Side-chain preferences of a minibinder against a Miro-like protein

The target was a Miro-like protein from Oligohymenophorea, possibly a single domain of it, with this sequence: MSDKQRVVKIIIIGPSQSGKTAIANYLANRLDGISKDYRPTAALRIVEFNREAPVNRKRPGQEMATIQLWDVSGDPRYEPTWPAIQKNAHGCLMIYNAENPRHEQEIEGWFNNFANKSKMPPNLLMAFAHQVSGKPVQKNKQRQIKCCPAVSVFNTSIEEGHETIFPAFEKLFTNVMNQIYENEDQIESNFMK

The site combined a helical surface with neighbouring strands and loops, and offered both nonpolar and charged side chains. The binder was a three-helix protein of 63 residues that began as: MNEETKLKAFNEIAPAFLKKGATFEDRDKALDEIMEKYGFDEKAPPFNGVLVDLVDYMAERAQ

The predicted pose of the binder on its target:
């Protein structure tokens, strides 16, 4: 029987001290409520939790997915590991400190070394301009990353995580799952010809 | 995948990853080849999955 729960791989990239780990922990605790086994390394930390997948109109029924957040070290000495880290990733979350002007420049390098190299479509990417200090989110501030203007940028904070982080992540997860469903539909259609 | 076969695959790919001047494209091609040869489950790795273990293996040697 092939009833294993689907694993969805989302990599988290961005400069050191951007709040990546705090956001990953927020999502894991908010969505699962139970610690999962993980094995942090110097290059990579993985947080795993379960989430009900969005409805697949061609396959009736409820599906639970296992979401793996691959929290990538900002230390460039681990550059040789980056191809393995991003291999077959379904989505990418880019996080930078909204209060640090250098991070706006640095996040372009992270995009270029990860999602751009793997040619990930923009709808499978999302960026958080994160208020690391926990100050209120700058409501209605429009943000864009120059090198990838099609990627949506959300203003986030842990303090307002329910209103900023959770809804944005759910949108990314929905986009990722819909792409997975679409890919499966194309494979099935080609096979049936 | 048993530990012996996994270590054999990692030792086989290590030169391509650690070679001076290796590009992302060089490493990605080598990774595709080793995954096909050894039959990695590319869609459902656990925390201690083969790709995670490869990251650990390379991180130790990148220092």
């Amino acid at each position: 029987m092939s009833d294993k729960q689907r694993v969805v791989k989302i990599i988290i990239i961005g400069p050191s001290q951007s709040g990546k780990t705090a956001i990953a922990n927020y999502l894991a605790n908010r969505l699962d409520g139970i610690s999962k086994d993980y094995r942090p390394t110097a290059a990579l930390r993985i947080v795993e939790f379960n989430r009900e997948a969005p409805v697949n109109r061609k396959r009736p029924g409820q599906e639970m997915a296992t979401i793996q957040l691959w929290d990538v070290s900002g230390d460039p000495r681990y550059e040789p590991t980056w191809p393995a880290i991003q291999k077959n990733a379904h989505g990418c979350l880019m996080i930078y400190n909204a209060e640090n002007p250098r991070h706006e420049q640095e996040i372009e390098g992270w995009f270029n070394n990860f999602a751009n190299k793997s040619k990930m479509p923009p709808n499978l990417l999302m960026a958080f301009a994160h208020q690391v200090s926990g100050k209120p989110v700058q409501k209605n501030k429009q943000r864009q990353i120059k090198c990838c203007p099609a990627v949506s940028v959300f203003n986030t904070s842990i303090e307002e995580g329910h209103e900023t982080i959770f809804p944005a992540f759910e949108k990314l997860f929905t986009n990722v799952m819909n792409q997975i469903y679409e890919n499966e539909d194309q494979i099935e259609s080609n096979f049936m010809k | 995948m048993n530990e012996e076969t996994k270590l054999k695959a990692f030792n086989e790919i290590a030169p391509a990853f650690l070679k001076k001047g290796a590009t992302f494209e060089d490493r990605d091609k080598a990774l595709d080849e080793i995954m096909e040869k050894y039959g990695f489950d590319e869609k459902a790795p656990p925390f201690n999955g083969v790709l995670v273990d490869l990251v650990d293996y390379m991180a130790e040697r990148a220092q």

Its second helix lay against target Pro80, Pro83, Ala84 and Lys87, while its third reached target Arg39, Leu44, Trp70 and Tyr78. Nothing was measured in the laboratory: all structures were predicted, and each effect was judged from the modelled interface. Every mutant was made from, and compared with, the best design so far, here called the working design.

Changing Ala62 to Trp, at the end of the third helix, was expected to hurt. Alanine had rested against target Pro80, whereas tryptophan found no lasting partner, suggesting that its large ring was poorly accommodated.

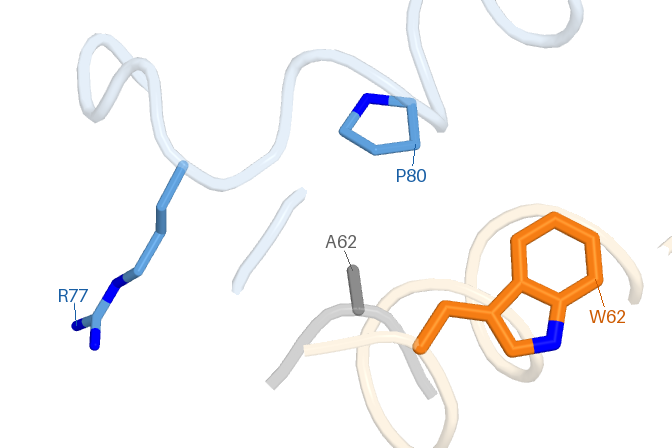
Ala62 to Trp, with the old side chain in gray, the new one in orange, and target Arg77 and Pro80 in blue. Throughout, dashed lines are the polar contacts of just the one model drawn; the discussion ignores those that don't recur across predictions.

For Phe17 to Val, Asn48 to Gln and Asp53 to Tyr together, the predicted effect was strongly negative. In the third helix, Gln48 reached target Trp70, but Tyr53 gave up the aspartate's salt bridge to target Arg39. Val17, in the first helix, lost a faint contact, and binder Val52 and Val55 parted from target Ile46 and Ala84, respectively. No single edit could be blamed.

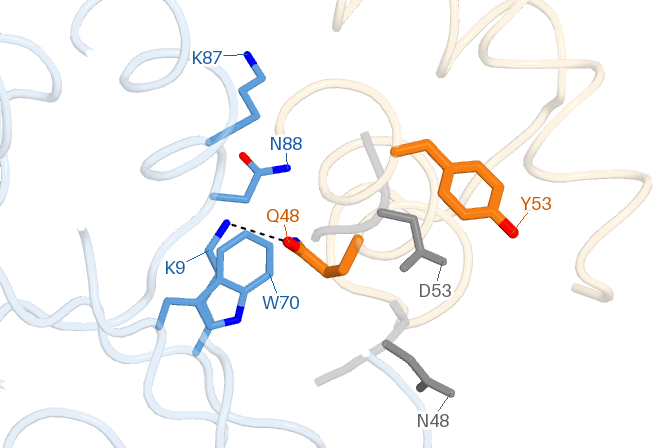
Asn48 to Gln and Asp53 to Tyr near target Lys9, Trp70, Lys87 and Asn88, with the old binder overlaid on the new pose.

The loop edit Glu42 to Met had a negative predicted effect. Glutamate had grazed target Asn88, and methionine only grazed Asn88 and Lys87. Such marginal contacts did not explain the result.

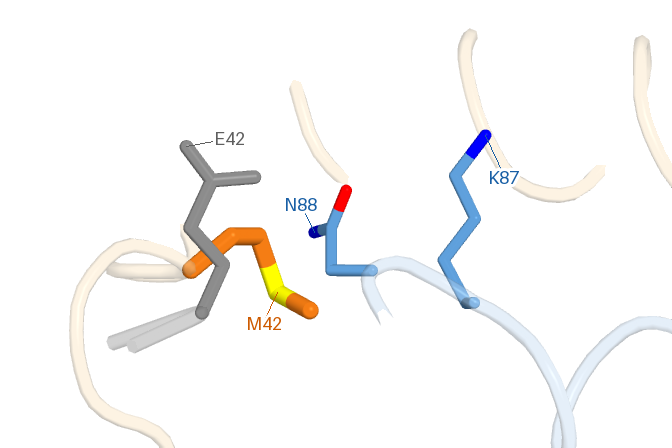
Glu42 to Met beside target Lys87 and Asn88.

Phe17 to His, in the first helix, was expected to hurt. The more polar ring kept a light touch on target Pro80 but not Ala84. Despite new contacts elsewhere, binder Val52 and Val55 again separated from target Ile46 and Ala84, so the cost may have been indirect.

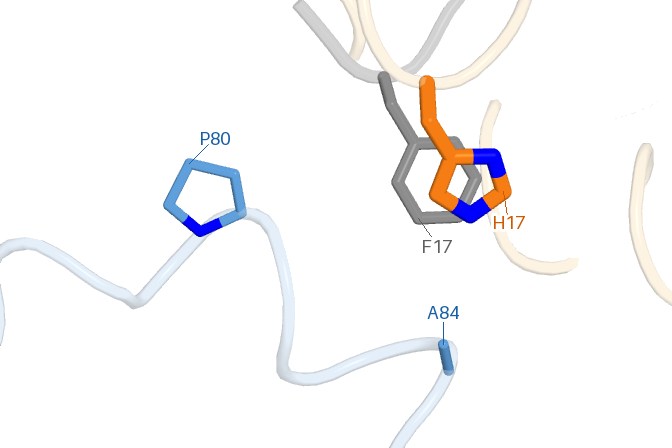
Phe17 to His beside target Pro80 and Ala84.

With Ala59 to Val, in the third helix, the predicted effect was negative. Both side chains met target Tyr78, but binder Val55 lost its contact with target Ala84. The branched valine may have been too bulky to let the helix sit closely.

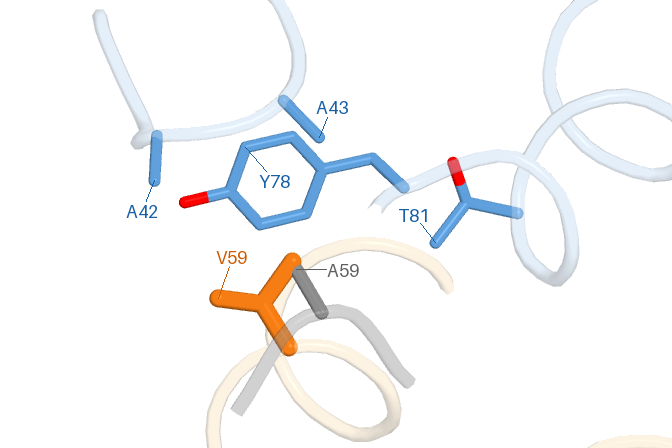
Ala59 to Val among target Ala42, Ala43, Tyr78 and Thr81.

A mutant combining Glu25 to Arg, Asn48 to Ser and Ala62 to Leu was expected to make little difference and was not kept. Leu62 added target Tyr78 to the existing Pro80 contact, while Arg25 and Ser48 lost glancing contacts with target Lys117 and Arg39. The salt bridge from binder Asp56 to target Arg39 also disappeared, so gains and losses may have cancelled.

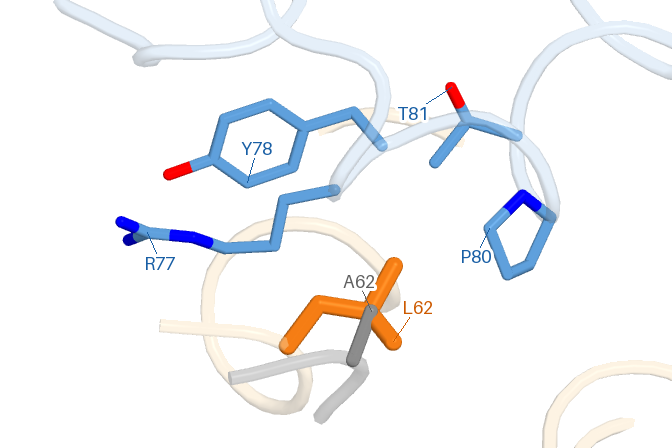
Ala62 to Leu near target Arg77, Tyr78, Pro80 and Thr81.

Changing the binder's Tyr38 to Lys, in the second helix, was expected to hurt. Neither residue held a contact with the target, yet the binder shifted, and its Asp53 and Asp56 lost their salt bridges to target Arg39. The tyrosine may have supported the binder's own fold.

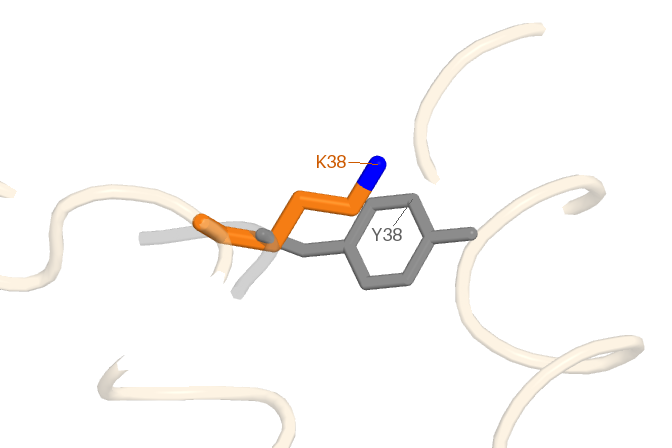
Binder Tyr38 to Lys, with the old binder overlaid on the new pose.

Glu42 to Ser, Phe47 to Ala and Leu51 to Lys had a severely negative predicted effect. The binder could no longer be placed reliably, leaving its new contacts unknown. In the third helix, Phe47 had lain against target Asp37, Tyr38, Ile46 and Glu48, and Leu51 against target Lys87. Removing the ring and putting a positive charge near that lysine were both plausible causes.

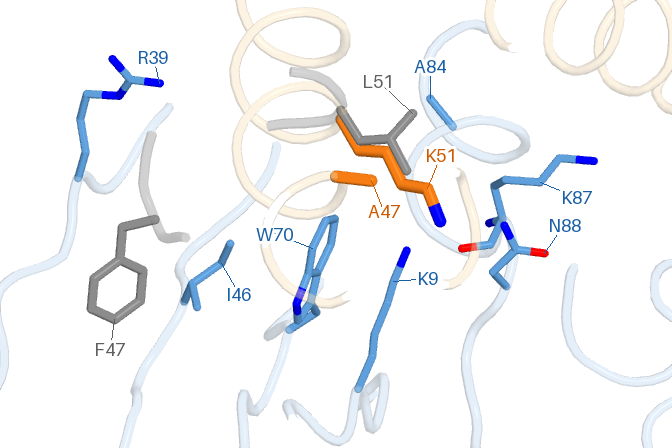
Phe47 to Ala and Leu51 to Lys, overlaid on the earlier pose, near target Arg39, Ile46, Trp70 and Lys87.

Met1 to Pro, Asp56 to Arg and Met58 to Val were together expected to help, and this mutant became the working design. Position 1 made no lasting contact before or after. In the third helix, Val58 settled against target Pro80 and Thr81, where methionine had only brushed Thr81. Asp56 had formed a salt bridge with target Arg39 and a hydrogen bond with target Thr41; Arg56 instead lay along Arg39 and hydrogen-bonded to its backbone. These gains may have outweighed the adjacent like charges and the lost salt bridges, including that of binder Asp53, although no edit was tested alone.

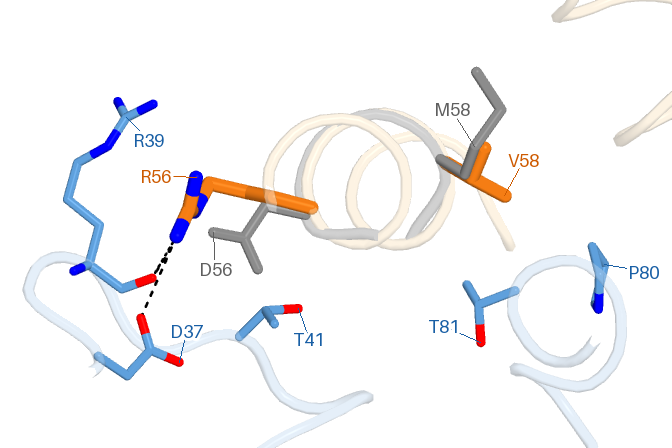
Asp56 to Arg and Met58 to Val with target Asp37, Arg39, Thr41, Pro80 and Thr81.

For Leu51 to Ala, Val52 to Trp and Ala62 to Phe, all in the third helix, the predicted effect was negative. Trp52 left the valine's partner, target Trp70, and spread over target Tyr38 through Thr41, Leu44 and Ile46. Phe62 met target Pro80, while Ala51 lost target Lys87. The added surface apparently did not compensate for the original fit.

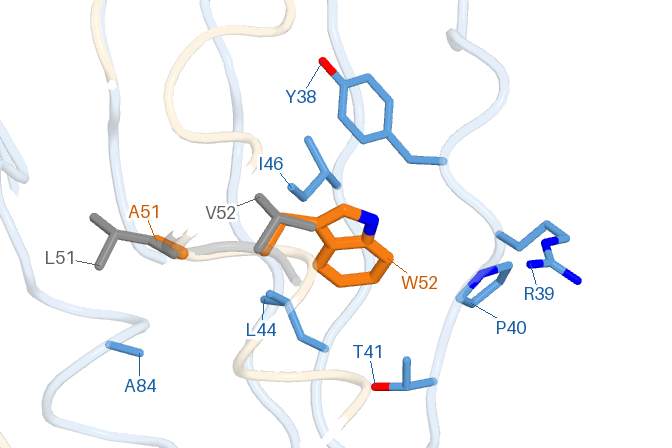
Val52 to Trp and Leu51 to Ala with target Tyr38 through Thr41, Leu44, Ile46 and Ala84.

Glu42 to Ile had a neutral predicted effect and was not carried forward. Isoleucine leaned on target Lys87 in place of the faint Asn88 contact, but this brought no evident benefit.

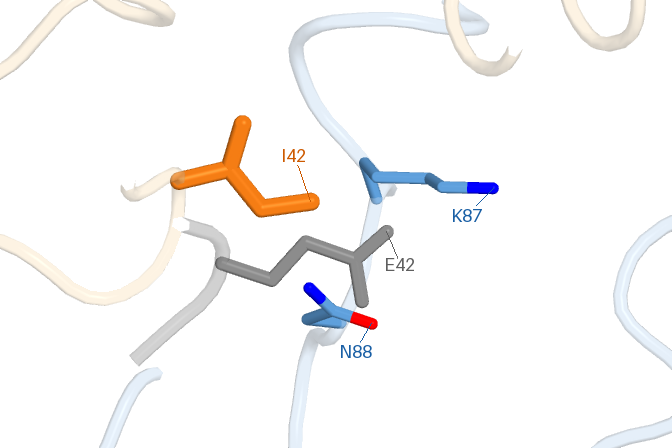
Glu42 to Ile beside target Lys87 and Asn88.

Ala59 to Ser was expected neither to help nor to hurt, so alanine stayed. Serine preserved the contact with target Tyr78. Taken with the valine mutant, this suggested that size mattered more than polarity here.

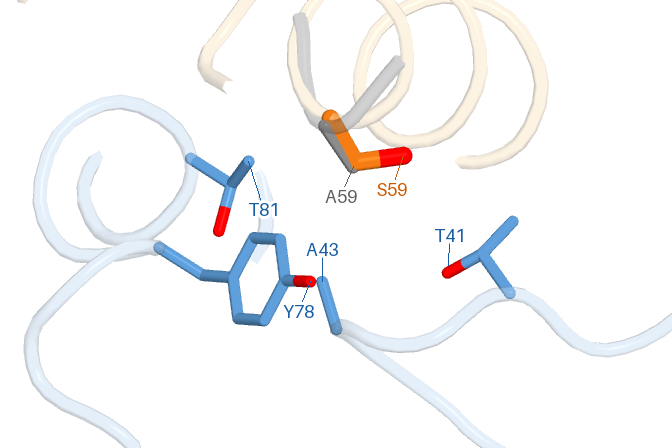
Ala59 to Ser among target Thr41, Ala43, Tyr78 and Thr81.

Combining Glu25 to Ala, Val58 to Met and Ala62 to Glu was expected to hurt. Ala25, in the second helix, could not keep the salt bridge that glutamate now made with target Lys117, and Met58 only skimmed target Pro80 and Thr81. Closer contact between Glu62 and target Arg77 and Tyr78 seemingly did not offset these losses.

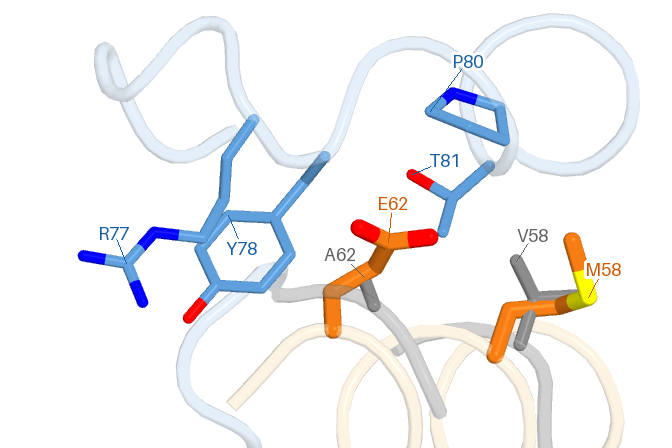
Ala62 to Glu and Val58 to Met near target Arg77, Tyr78, Pro80 and Thr81.

Val55 to Ile, Arg56 to Glu and Ala59 to Met produced a large negative predicted effect. Ile55 retained target Thr81, Ala84 and Ile85 but lost Leu44. Glu56 touched target Thr41 and gave up the hydrogen bond to the Arg39 backbone, while Met59 extended beyond target Tyr78 to Thr41, Ala42 and Ala43. Crowding along this face of the helix was one possible explanation.

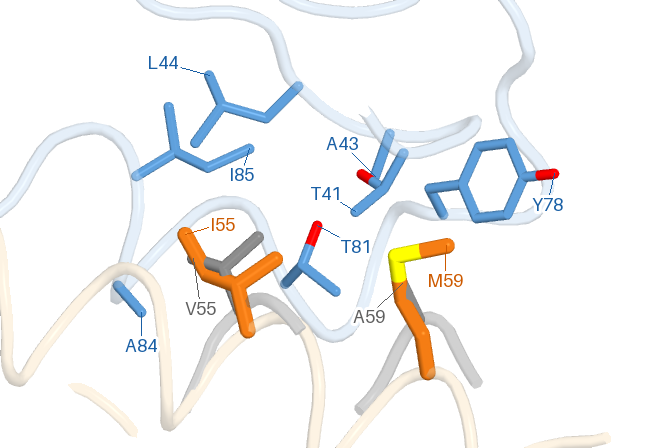
Val55 to Ile and Ala59 to Met with target Thr41, Ala43, Leu44, Tyr78, Thr81, Ala84 and Ile85.

For Pro46 to Gly, in the loop before the third helix, the predicted effect was positive, and the edit joined the working design. Proline had touched target Gln68 and Trp70, whereas glycine had no stable partner. Elsewhere, however, binder Leu18 gained target Pro80, binder Phe24 gained target Trp82, and binder Phe47 gained target Lys87. A more flexible loop may have let the helices seat better.

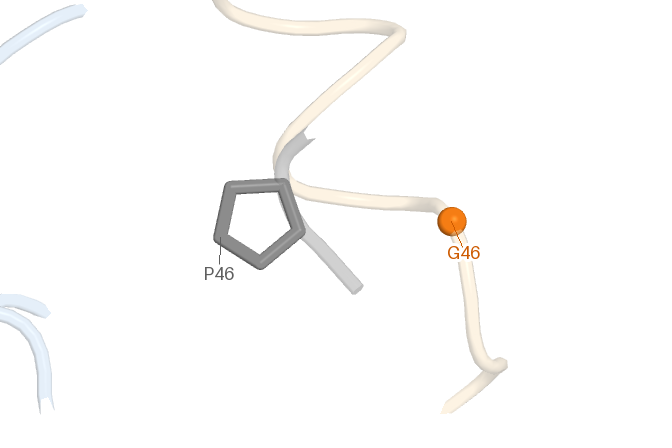
Pro46 to Gly, with the old binder overlaid on the new pose.

Phe24 to Glu, in the second helix, was expected to hurt greatly. The ring had covered target Trp82, Pro83, Gln86 and Lys117. Glutamate touched target Asn113 and Lys117 but sat near the like charge of target Glu79, and the salt bridges of binder Glu25 and Asp28 vanished. Lost nonpolar packing and repulsion probably both contributed.

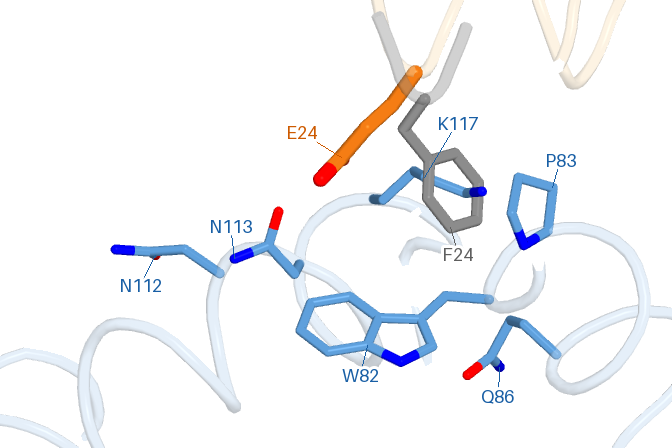
Phe24 to Glu among target Trp82, Pro83, Gln86, Asn112, Asn113 and Lys117.

The best design overall carried Met1 to Pro, Pro46 to Gly, Asp56 to Arg and Met58 to Val. It had a confidently modelled interface and was predicted to be far better than the starting design. Its sequence was: PNEETKLKAFNEIAPAFLKKGATFEDRDKALDEIMEKYGFDEKAPGFNGVLVDLVRYVAERAQ

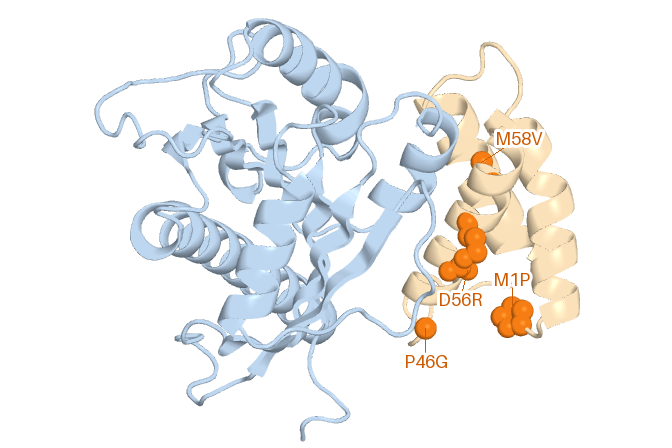
The final complex, with the target in pale blue, the binder in pale orange, and side chains that differ from the start as orange spheres.

On the binder's second helix, the predictions favoured an aromatic ring at position 24, against target Trp82 and Pro83. The preferred design also placed Leu31 on target Ala84 and Lys87, and paired acids with target lysines: Glu25 with Lys117, and Asp28 and Asp32 with Lys87. On the third helix, they favoured a nonpolar face of Phe47, Leu51, Val52, Val55 and Val58 across target Leu44, Trp70, Thr81, Ala84 and Lys87, with Arg56 reaching the backbone of target Arg39, although this evidence came from combined edits. Single edits supported a small residue at binder position 59, glycine at 46, and keeping Phe17 and Tyr38. The predictions disfavoured an acid at 24, methionine at 42, tryptophan at 62, and extra bulk along the third helix's contact face, even where it touched more of the target.